# Swapping side chains on a minibinder for a UspA domain protein

The target is a UspA domain protein from Nitrosopumilus.

Target sequence: MITRKIKKIVIPYDGSIYSKHAFDMALNLAQKYNSKLILLTCIEKINGSWYGKEFSHLYQKDVKNYREKILKETSKLELISKKKKISTTTKIFVTDSIVEQILSFTKSTKADMIVMGSHGRSGIDKLILGSIANGVVQRSKIPVLVVR

Starting binder: SDPLVIRLKIPIEVYKLVQRFRKADVEEQKRVIREYKRAEREYIEIYEEMKADPNVSEEDKESMRLLLKMVDKIRKKLEREYRERKRREGL

Backbone model:
């Protein structure tokens, strides 16, 4: 389809500077195309308590705190979008695979585009595309805009 | 860097190493333990950086300390399991 409308944009968000830059870019696009935005946070699941309840408990406590932090941050981003008359919602998933969850979510919601940061909060150098962005770019069936 | 995000990544990396250890033969288990020790040294370096950073809260430093204590405990368990397997298999 040569003239695809951009009605829905999915933005993987992890609170990193890269994901914040991705939101800024997506908001600019949404203003031009009158798109809806979905901020998508994926948290990797640790299955089972194979090495004890203490380890699982520590992880689940941090997951809960992270979820709360993300909701607080994305509420501010949603307000920014609202002031510019752009509908923005937030979805958070706990998943076995972040790449798979992003791809599955974009398919189920019929998103038109993914706008994502080049890296997450990892210490990976600017010279390499982060593993999540790389996986999404290689496998997505819809346009992906990678933002630095 | 956000201490909470760093703390979220460590359990995932450890979990993947443990899962690999469980599926491994004896030679691969030895390699997994070496990789685990290398990762653990990196986590300790991150913790030392956190302790020197005035913007990292005492609560975040304590949470990281507790996490590293569990990382050490898991490594010792893997090392014990590896030694026991070698003994059982006559290696």
């Amino acid at each position: 389809m040569i003239t695809r409308k951009i009605k829905k944009i999915v933005i993987p968000y992890d609170g990193s500077i890269y994901s914040k830059h991705a939101f800024d870019m997506a908001l600019n696009l949404a203003q031009k195309y009158n798109s809806k935005l979905i901020l998508l946070t994926c948290i990797e699941k640790i299955n089972g308590s194979w090495y004890g309840k203490e380890f699982s408990h520590l992880y689940q406590k941090d997951v809960k705190n992270y979820r709360e932090k993300i909701l607080k941050e994305t509420s501010k981003l949603e307000l920014i979008s609202k002031k510019k008359k752009i509908s923005t919602t937030t979805k958070i998933f706990v998943t076995d695979s972040i790449v798979e969850q992003i791809l599955s979510f974009t398919k189920s919601t019929k998103a038109d585009m993914i706008v994502m940061g080049s890296h997450g909060r990892s210490g990976i150098d600017k010279l390499i595309l982060g593993s999540i962005a790389n996986g999404v770019v290689q496998r997505s069936k819809i346009p992906v805009l990678v933002v630095r | 860097s956000d201490p909470l995000v760093i703390r979220l990544k460590i359990p995932i990396e450890v979990y993947k190493l443990v899962q690999r250890f469980r599926k491994a033969d004896v030679e691969e288990q030895k390699r997994v333990i070496r990789e685990y020790k290398r990762a653990e040294r990196e986590y300790i370096e991150i913790y030392e950086e956190m302790k020197a950073d005035p913007n990292v809260s005492e609560e975040d430093k304590e949470s990281m300390r507790l996490l590293l204590k569990m990382v050490d405990k898991i490594r010792k368990k893997l090392e014990r399991e590896y030694r026991e397997r070698k003994r059982r298999e006559g290696l």

Every structure and outcome here comes from computational prediction, with no affinity measured.

## Round 1: Lys73Arg + Ile74Met

In the prediction, Lys73Arg + Ile74Met seems not to matter for binding. Both swaps sit in the binder's third helix. Arg73 keeps the positive charge but drops the salt bridge to the target's Glu54, while Met74 trades the target's Tyr51 and Phe55 for Trp50. This edge of the interface appears to tolerate some rearrangement. The starting design remains the template.

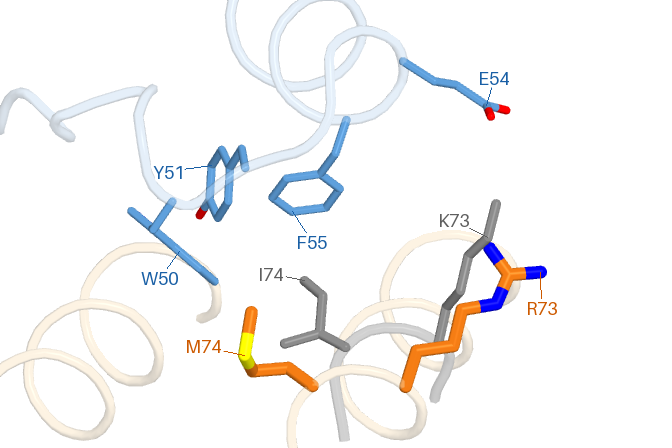
Ile74Met and Lys73Arg near the target's Trp50, Tyr51, Glu54 and Phe55, with old side chains gray, new ones orange and target residues blue. Throughout, dashed lines are the polar contacts of just the one model drawn; the text counts only contacts that most of the models share.

## Round 2: Ile12Asn + Leu66Ile

Were the binder to take on Ile12Asn + Leu66Ile, the predicted result would be weaker binding. Ile12, in the first helix, rests against the target's Glu44 and Tyr59, whereas the polar Asn12 meets Ile46 instead. Ile66 reaches the target's Phe55, but the whole binder shifts, which makes blame hard to assign. The template stays.

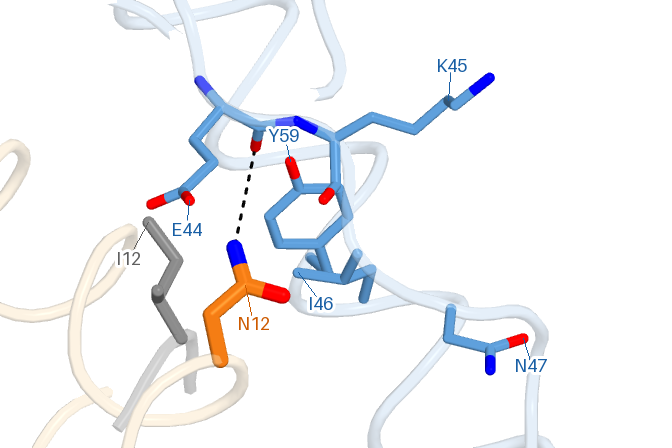
Ile12Asn with the target's Glu44, Ile46, Asn47 and Tyr59.

## Round 3: Asp2Tyr + Arg22Val

Predicted binding deteriorates sharply after Asp2Tyr + Arg22Val. In the template, Asp2 in the binder's opening loop forms salt bridges with the target's Lys69 and Arg121, and Arg22 lies against the target's Trp50. Tyrosine lacks the charge and valine lacks the reach, so either could matter. The variant cannot be placed reliably on the target and is dropped.

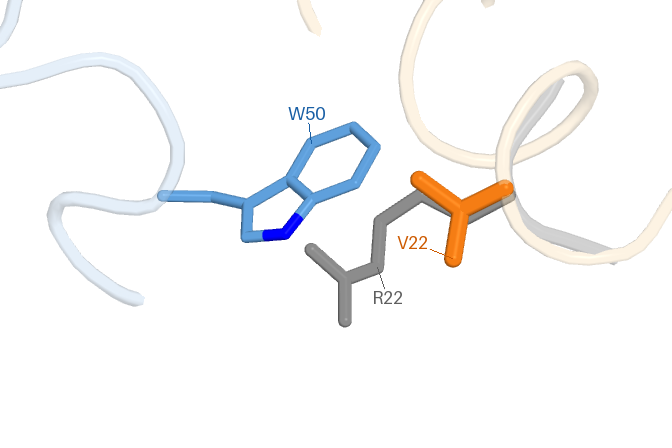
Arg22Val beside the target's Trp50, with the variant laid onto the template's pose.

## Round 4: Arg7Gln + Leu78Glu

Arg7Gln + Leu78Glu destabilizes the modelled complex. Arg7 pairs with the target's Asp62, which the neutral Gln7 only grazes. Leu78 leans on the target's Tyr51, while Glu78 finds no lasting partner and Ile74 also slips off that ring. Losing a charge pair and some nonpolar cover probably explains the decline, and neither swap is kept.

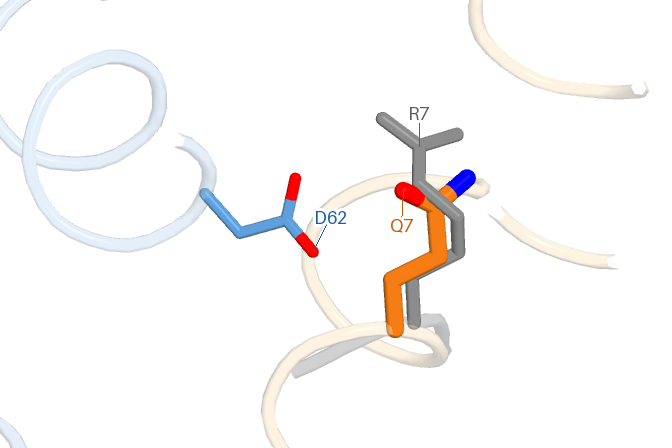
Arg7Gln next to the target's Asp62.

## Round 5: Met70Ala + Leu78Met

The Met70Ala + Leu78Met variant is predicted to bind more strongly than the template. Ala70 gives up the target's Glu54 but still touches Phe55, and Met78 moves from the target's Tyr51 to Trp50. The binder's Tyr15 now engages Tyr51, including through a backbone hydrogen bond, and Leu66 settles on the target's Leu58. Less bulk at position 70 and a flexible chain at 78 may let the helices seat better. This becomes the template.

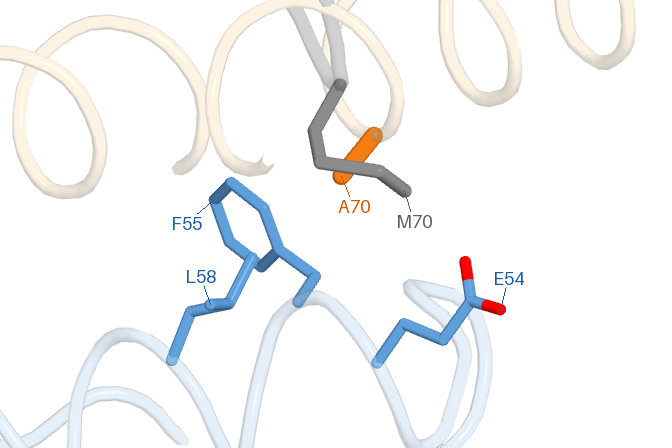
Met70Ala with the target's Glu54, Phe55 and Leu58.

## Round 6: Leu4Val + Glu81Asp

Leu4Val + Glu81Asp seems to hurt predicted binding badly. Leu4 spans Asp62, Asn65 and Tyr66 on the target's helix, and the shorter valine misses Asn65. At the far end of the site, Glu81 hydrogen-bonds to the target's Trp50, which Asp81 hardly reaches. Ile74 and Lys77 lose contacts with that tryptophan too. Shortening both side chains may loosen both ends of the interface, and the template is unchanged.

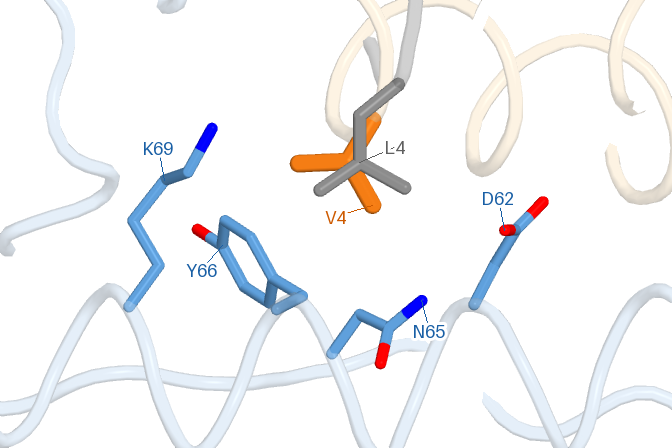
Leu4Val with the target's Asp62, Asn65, Tyr66 and Lys69.

## Round 7: Lys9Gln + Pro11Phe

With Lys9Gln + Pro11Phe, the expected result is an improvement in binding. Pro11 touches the target's Phe55 and Tyr59, and phenylalanine extends that footprint to Leu58 and Asp62. Gln9 sits more closely against the target's Ser122 than lysine does. Filling a largely hydrophobic patch and removing a proline from a helix are both plausible benefits, though the swaps are not tested apart. Both are carried forward.

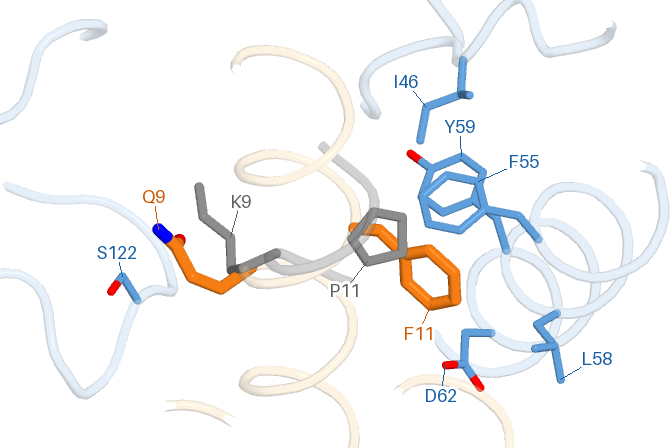
Pro11Phe and Lys9Gln with the target's Phe55, Leu58, Tyr59, Asp62 and Ser122.

## Round 8: Arg7Tyr + Tyr15Phe

Computed binding falls steeply after Arg7Tyr + Tyr15Phe. Tyr7 touches the target's Asp62 but cannot form a salt bridge. Phe15 stays against the target's Ile46 and Tyr51, yet without a hydroxyl it loses the hydrogen bond to the backbone of Asn47. The binder's Leu8 and Ile12 also shed contacts. Aromatic bulk seems a poor substitute for these polar links, so the template stands.

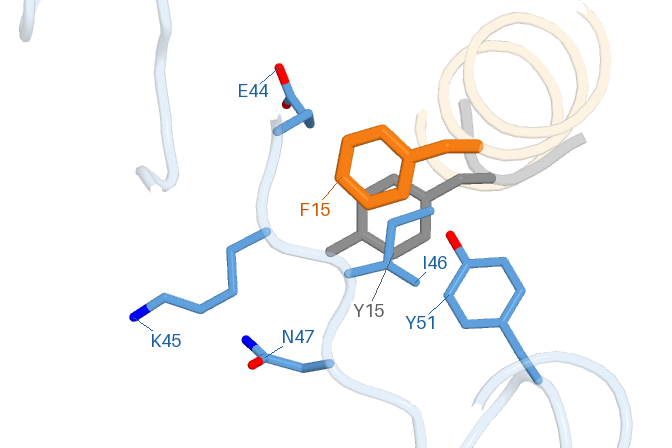
Tyr15Phe with the target's Glu44, Ile46, Asn47 and Tyr51.

## Round 9: Gln9Arg + Glu59Trp

Gln9Arg + Glu59Trp leaves the predicted stability of the complex about the same. Arg9 meets the target's Ser122 just as glutamine does. Trp59, in the third helix, lies against the target's Lys61, which Glu59 only brushes. These look like peripheral positions where extra bulk earns little, and the swaps are not adopted.

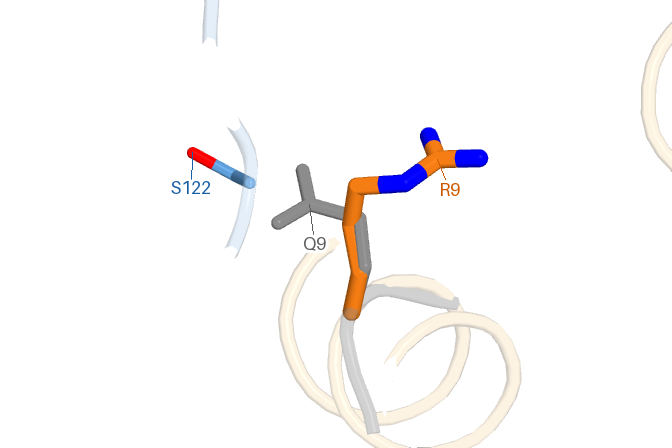
Gln9Arg beside the target's Ser122.

## Round 10: Lys73Ser + Glu81Asp

The Lys73Ser + Glu81Asp variant is predicted to bind about as well as the template, which stays. Ser73 abandons the salt bridge to the target's Glu54, echoing round 1. Asp81 again loses the hydrogen bond to the target's Trp50, as does Lys77 to its backbone. Since Glu81Asp is tolerated here, Leu4Val becomes the likelier culprit in round 6, although the templates differ.

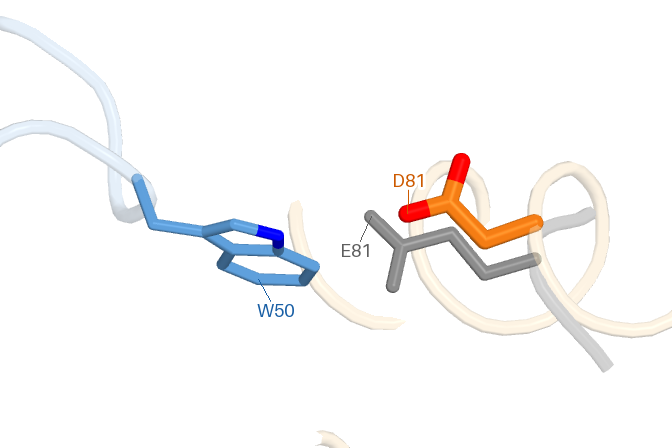
Glu81Asp beside the target's Trp50.

## Round 11: Phe11Leu + Glu81Tyr

Phe11Leu + Glu81Tyr seems to help binding in the model. Leu11 covers the same target residues as phenylalanine: Phe55, Leu58, Tyr59 and Asp62. Tyr81 has no stable partner, so the swapped residues' own contacts do not explain the gain.

Elsewhere, Arg7 draws closer to the target's Asp62, Tyr15 adds a hydrogen bond to Asn47, and Glu59 pairs with Lys61, while a few contacts lapse, including Ile12 with the target's Tyr59. Leucine may allow a slightly different, better fit. This variant is the new template.

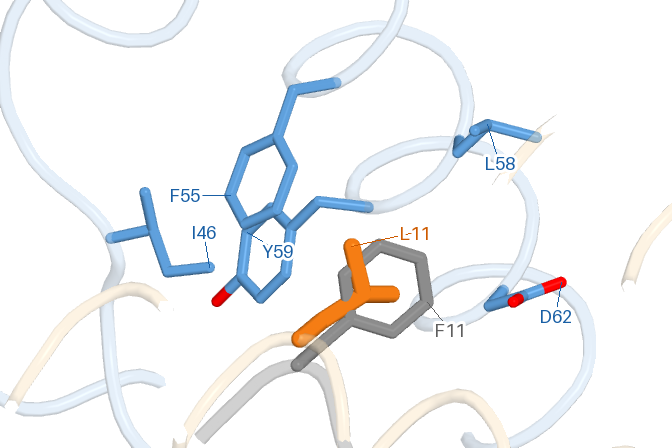
Phe11Leu with the target's Phe55, Leu58, Tyr59 and Asp62.

## Round 12: Leu4Gln + Arg22Thr

Taking on Leu4Gln + Arg22Thr would cost the binder some predicted affinity. Gln4 retains the target's Asn65 but leaves Asp62 and Tyr66. Thr22 still touches the target's Trp50, now joined by the binder's Phe21. The clearer loss is at position 4, where a polar amide probably covers the target's helix less well than leucine. The template is retained.

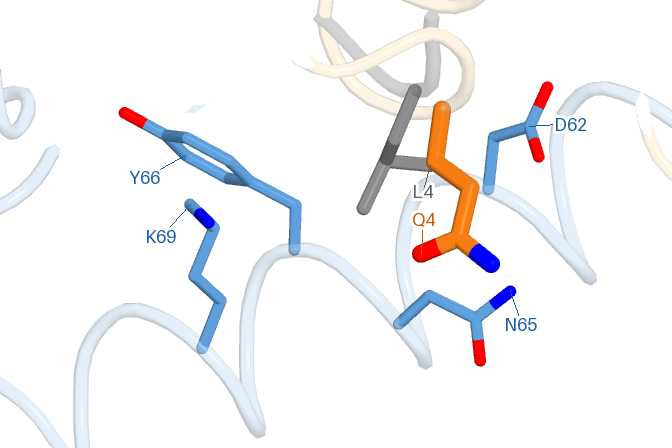
Leu4Gln with the target's Asp62, Asn65, Tyr66 and Lys69.

## Round 13: Ile12Glu + Ser63Ala

Modelled binding deteriorates after Ile12Glu + Ser63Ala. Glu12 gains a salt bridge to the target's Arg121, but leaves Ile46 and puts a negative charge beside Glu44. Position 63 only skims the target's Leu58 as either serine or alanine. The new charge pair apparently fails to repay the lost hydrophobic contact, and the variant is set aside.

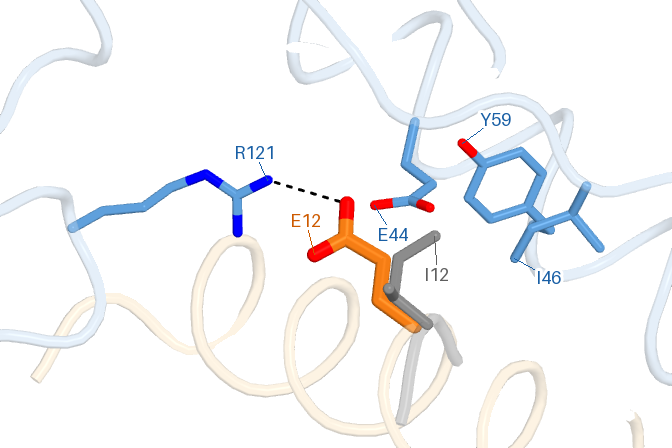
Ile12Glu with the target's Glu44, Ile46, Tyr59 and Arg121.

## Round 14: Asp2Glu + Leu67Phe

Asp2Glu + Leu67Phe is computed to destabilize the complex. Glu2 keeps the charge of aspartate but not its salt bridge to the target's Lys69. Leu67 fits against the target's Phe55 and Leu58, whereas the larger Phe67 makes only glancing contact. Both swaps conserve chemical character, which suggests that length and shape matter here. The template holds.

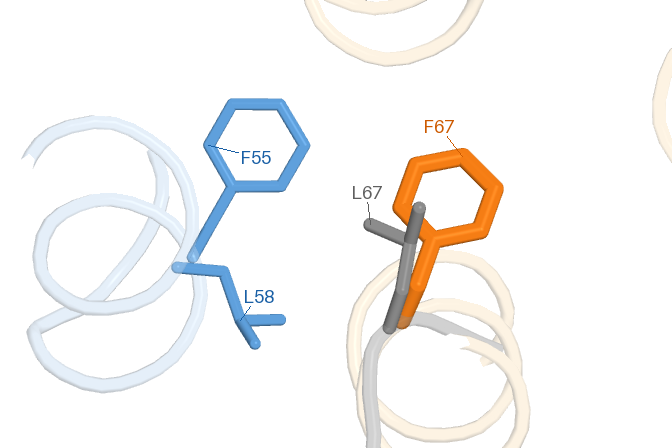
Leu67Phe with the target's Phe55 and Leu58.

## Round 15: Leu8Ala + Val18Ile

The Leu8Ala + Val18Ile variant is predicted to be a far weaker binder than the template. Leu8 lies against the target's Tyr59 and Tyr66, and Val18 against Trp50 and Tyr51. Alanine could leave a gap at the first pair of rings, and isoleucine could crowd the second. No trustworthy arrangement of the complex emerges to check either idea, and both swaps are discarded.

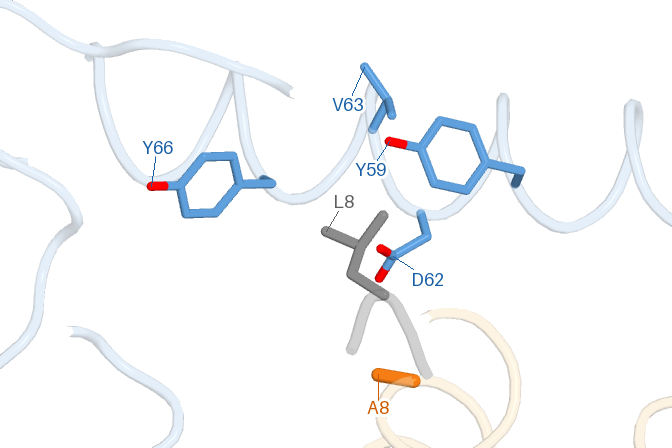
Leu8Ala with the target's Tyr59, Asp62, Val63 and Tyr66.

## Round 16: Tyr15Val + Ile74Lys

Tyr15Val + Ile74Lys seems to do heavy damage to predicted binding. Val15 still touches the target's Ile46 and Tyr51 but loses all contact with Asn47. Lys74 keeps the target's Tyr51 and Phe55 and adds a hydrogen bond to the Tyr51 backbone, though it brings charge among aromatic rings. As in round 8, a large drop accompanies removal of the Tyr15 hydroxyl, pointing to a likely anchor. The template stays.

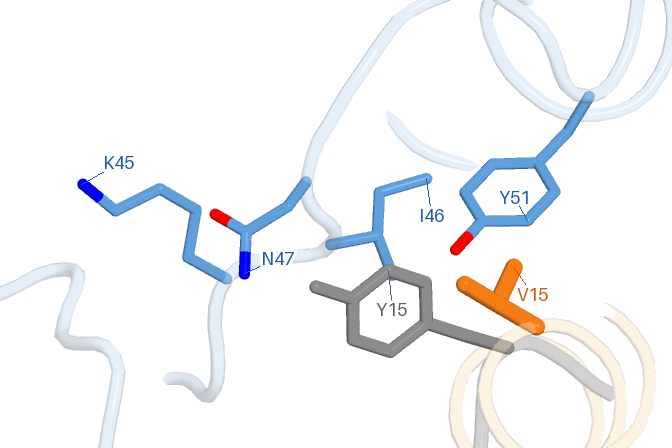
Tyr15Val with the target's Lys45, Ile46, Asn47 and Tyr51.

## Round 17: Val5His + Gln19Glu

Were Val5His + Gln19Glu introduced, a loss of binding would be expected. His5 hydrogen-bonds to the target's Arg121 but gives up valine's contact with Tyr66. Glu19 hydrogen-bonds to the target's Tyr51, which glutamine scarcely touches. Meanwhile, the binder's Tyr15 loses its hydrogen bonds to the target's Asn47. The new bonds appear to be worth less than the lost contacts, and neither swap is kept.

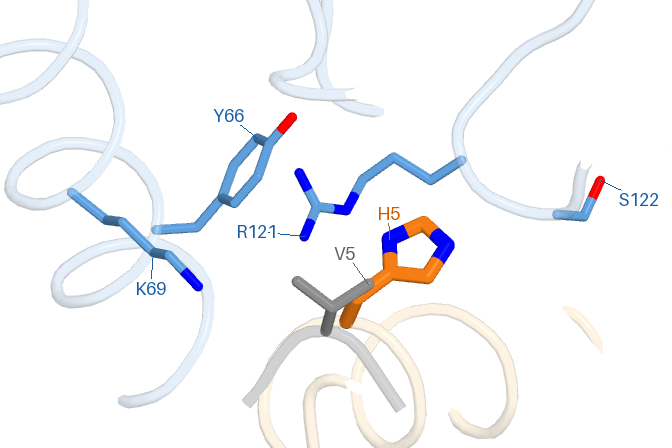
Val5His with the target's Tyr66, Lys69, Arg121 and Ser122.

## Round 18: Leu4Ile + Leu11Ala

Predicted binding declines after Leu4Ile + Leu11Ala. Ile4 misses the target's Asn65, as valine does, suggesting that branching near the backbone suits this spot poorly. Ala11 holds on to the target's Phe55 and Tyr59 but not Leu58 or Asp62, shrinking to the footprint of the original proline. Either change could thin the packing along the target's helix. The template is unchanged.

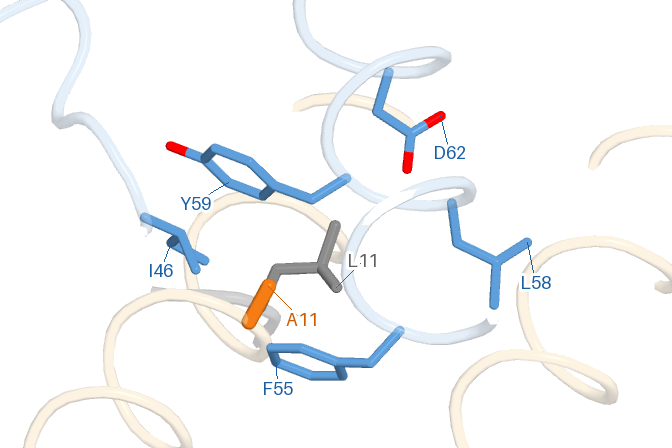
Leu11Ala with the target's Phe55, Leu58, Tyr59 and Asp62.

## Round 19: Arg7Met + Ile12Thr

Arg7Met + Ile12Thr strongly destabilizes the predicted complex. Met7 is long but uncharged, so it loses the salt bridge and makes only faint contact with the target's Asp62. Thr12 keeps the target's Glu44 but loses Ile46. A new hydrogen bond from Ser63 to the target's Lys61 evidently does not compensate, and the template stays.

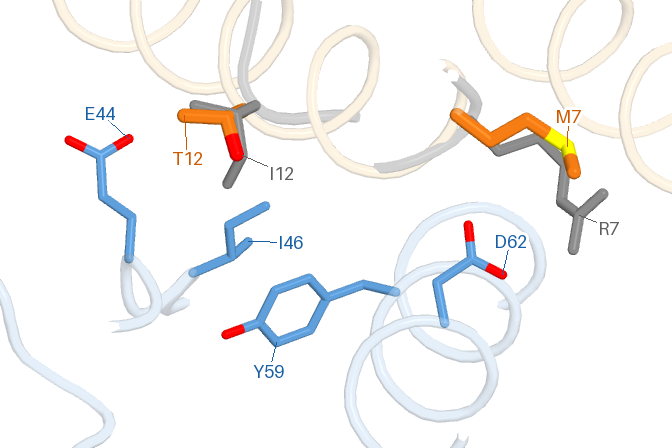
Ile12Thr and Arg7Met with the target's Glu44, Ile46, Tyr59 and Asp62.

## The best design

The round 11 variant is the best overall, with a confidently modelled interface and far better predicted binding than the start. Relative to the starting binder, it carries Lys9Gln + Pro11Leu + Met70Ala + Leu78Met + Glu81Tyr.

Final binder: SDPLVIRLQILIEVYKLVQRFRKADVEEQKRVIREYKRAEREYIEIYEEMKADPNVSEEDKESMRLLLKAVDKIRKKMERYYRERKRREGL

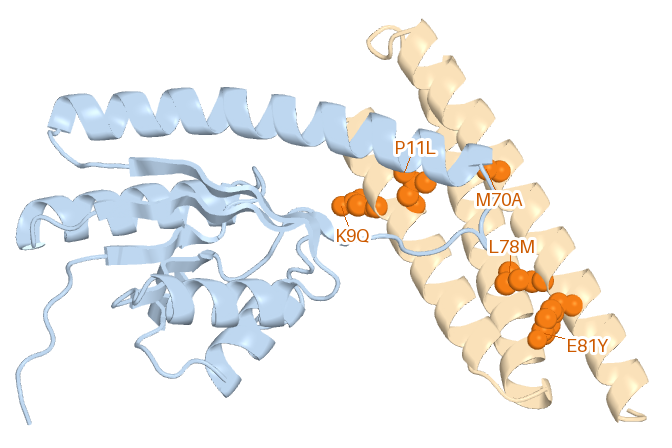
The final complex, with the target pale blue, the binder pale orange and side chains that differ from the start as orange spheres.

## What this target wants

Because every round pairs its swaps, the preferences at single positions are inferences. The predictions favor a well-fitted hydrophobic stripe on the binder's first helix. Leucines at 4, 8 and 11 cover the target's helix from Phe55 to Tyr66, Ile12 meets its Ile46, and Val18 meets its Trp50 and Tyr51. On the third helix, the favored set is Leu67, a small Ala70, Ile74 and Met78, facing the target's Trp50, Tyr51, Phe55 and Leu58.

The predictions also favor specific polar links: Tyr15 with its hydroxyl at the target's Asn47, a positive Arg7 at Asp62, and a short, acidic Asp2 at Lys69. Every variant replacing one of these fares worse. Binder positions 9, 59, 73 and 81 look more forgiving.

The changes to avoid, on this evidence, are polar residues at binder positions 4 and 12, valine or isoleucine at 4, and alanine at 8 or 11. A new hydrogen bond or salt bridge is not predicted to pay off when it costs snug packing or the link from Tyr15 to the target's Asn47.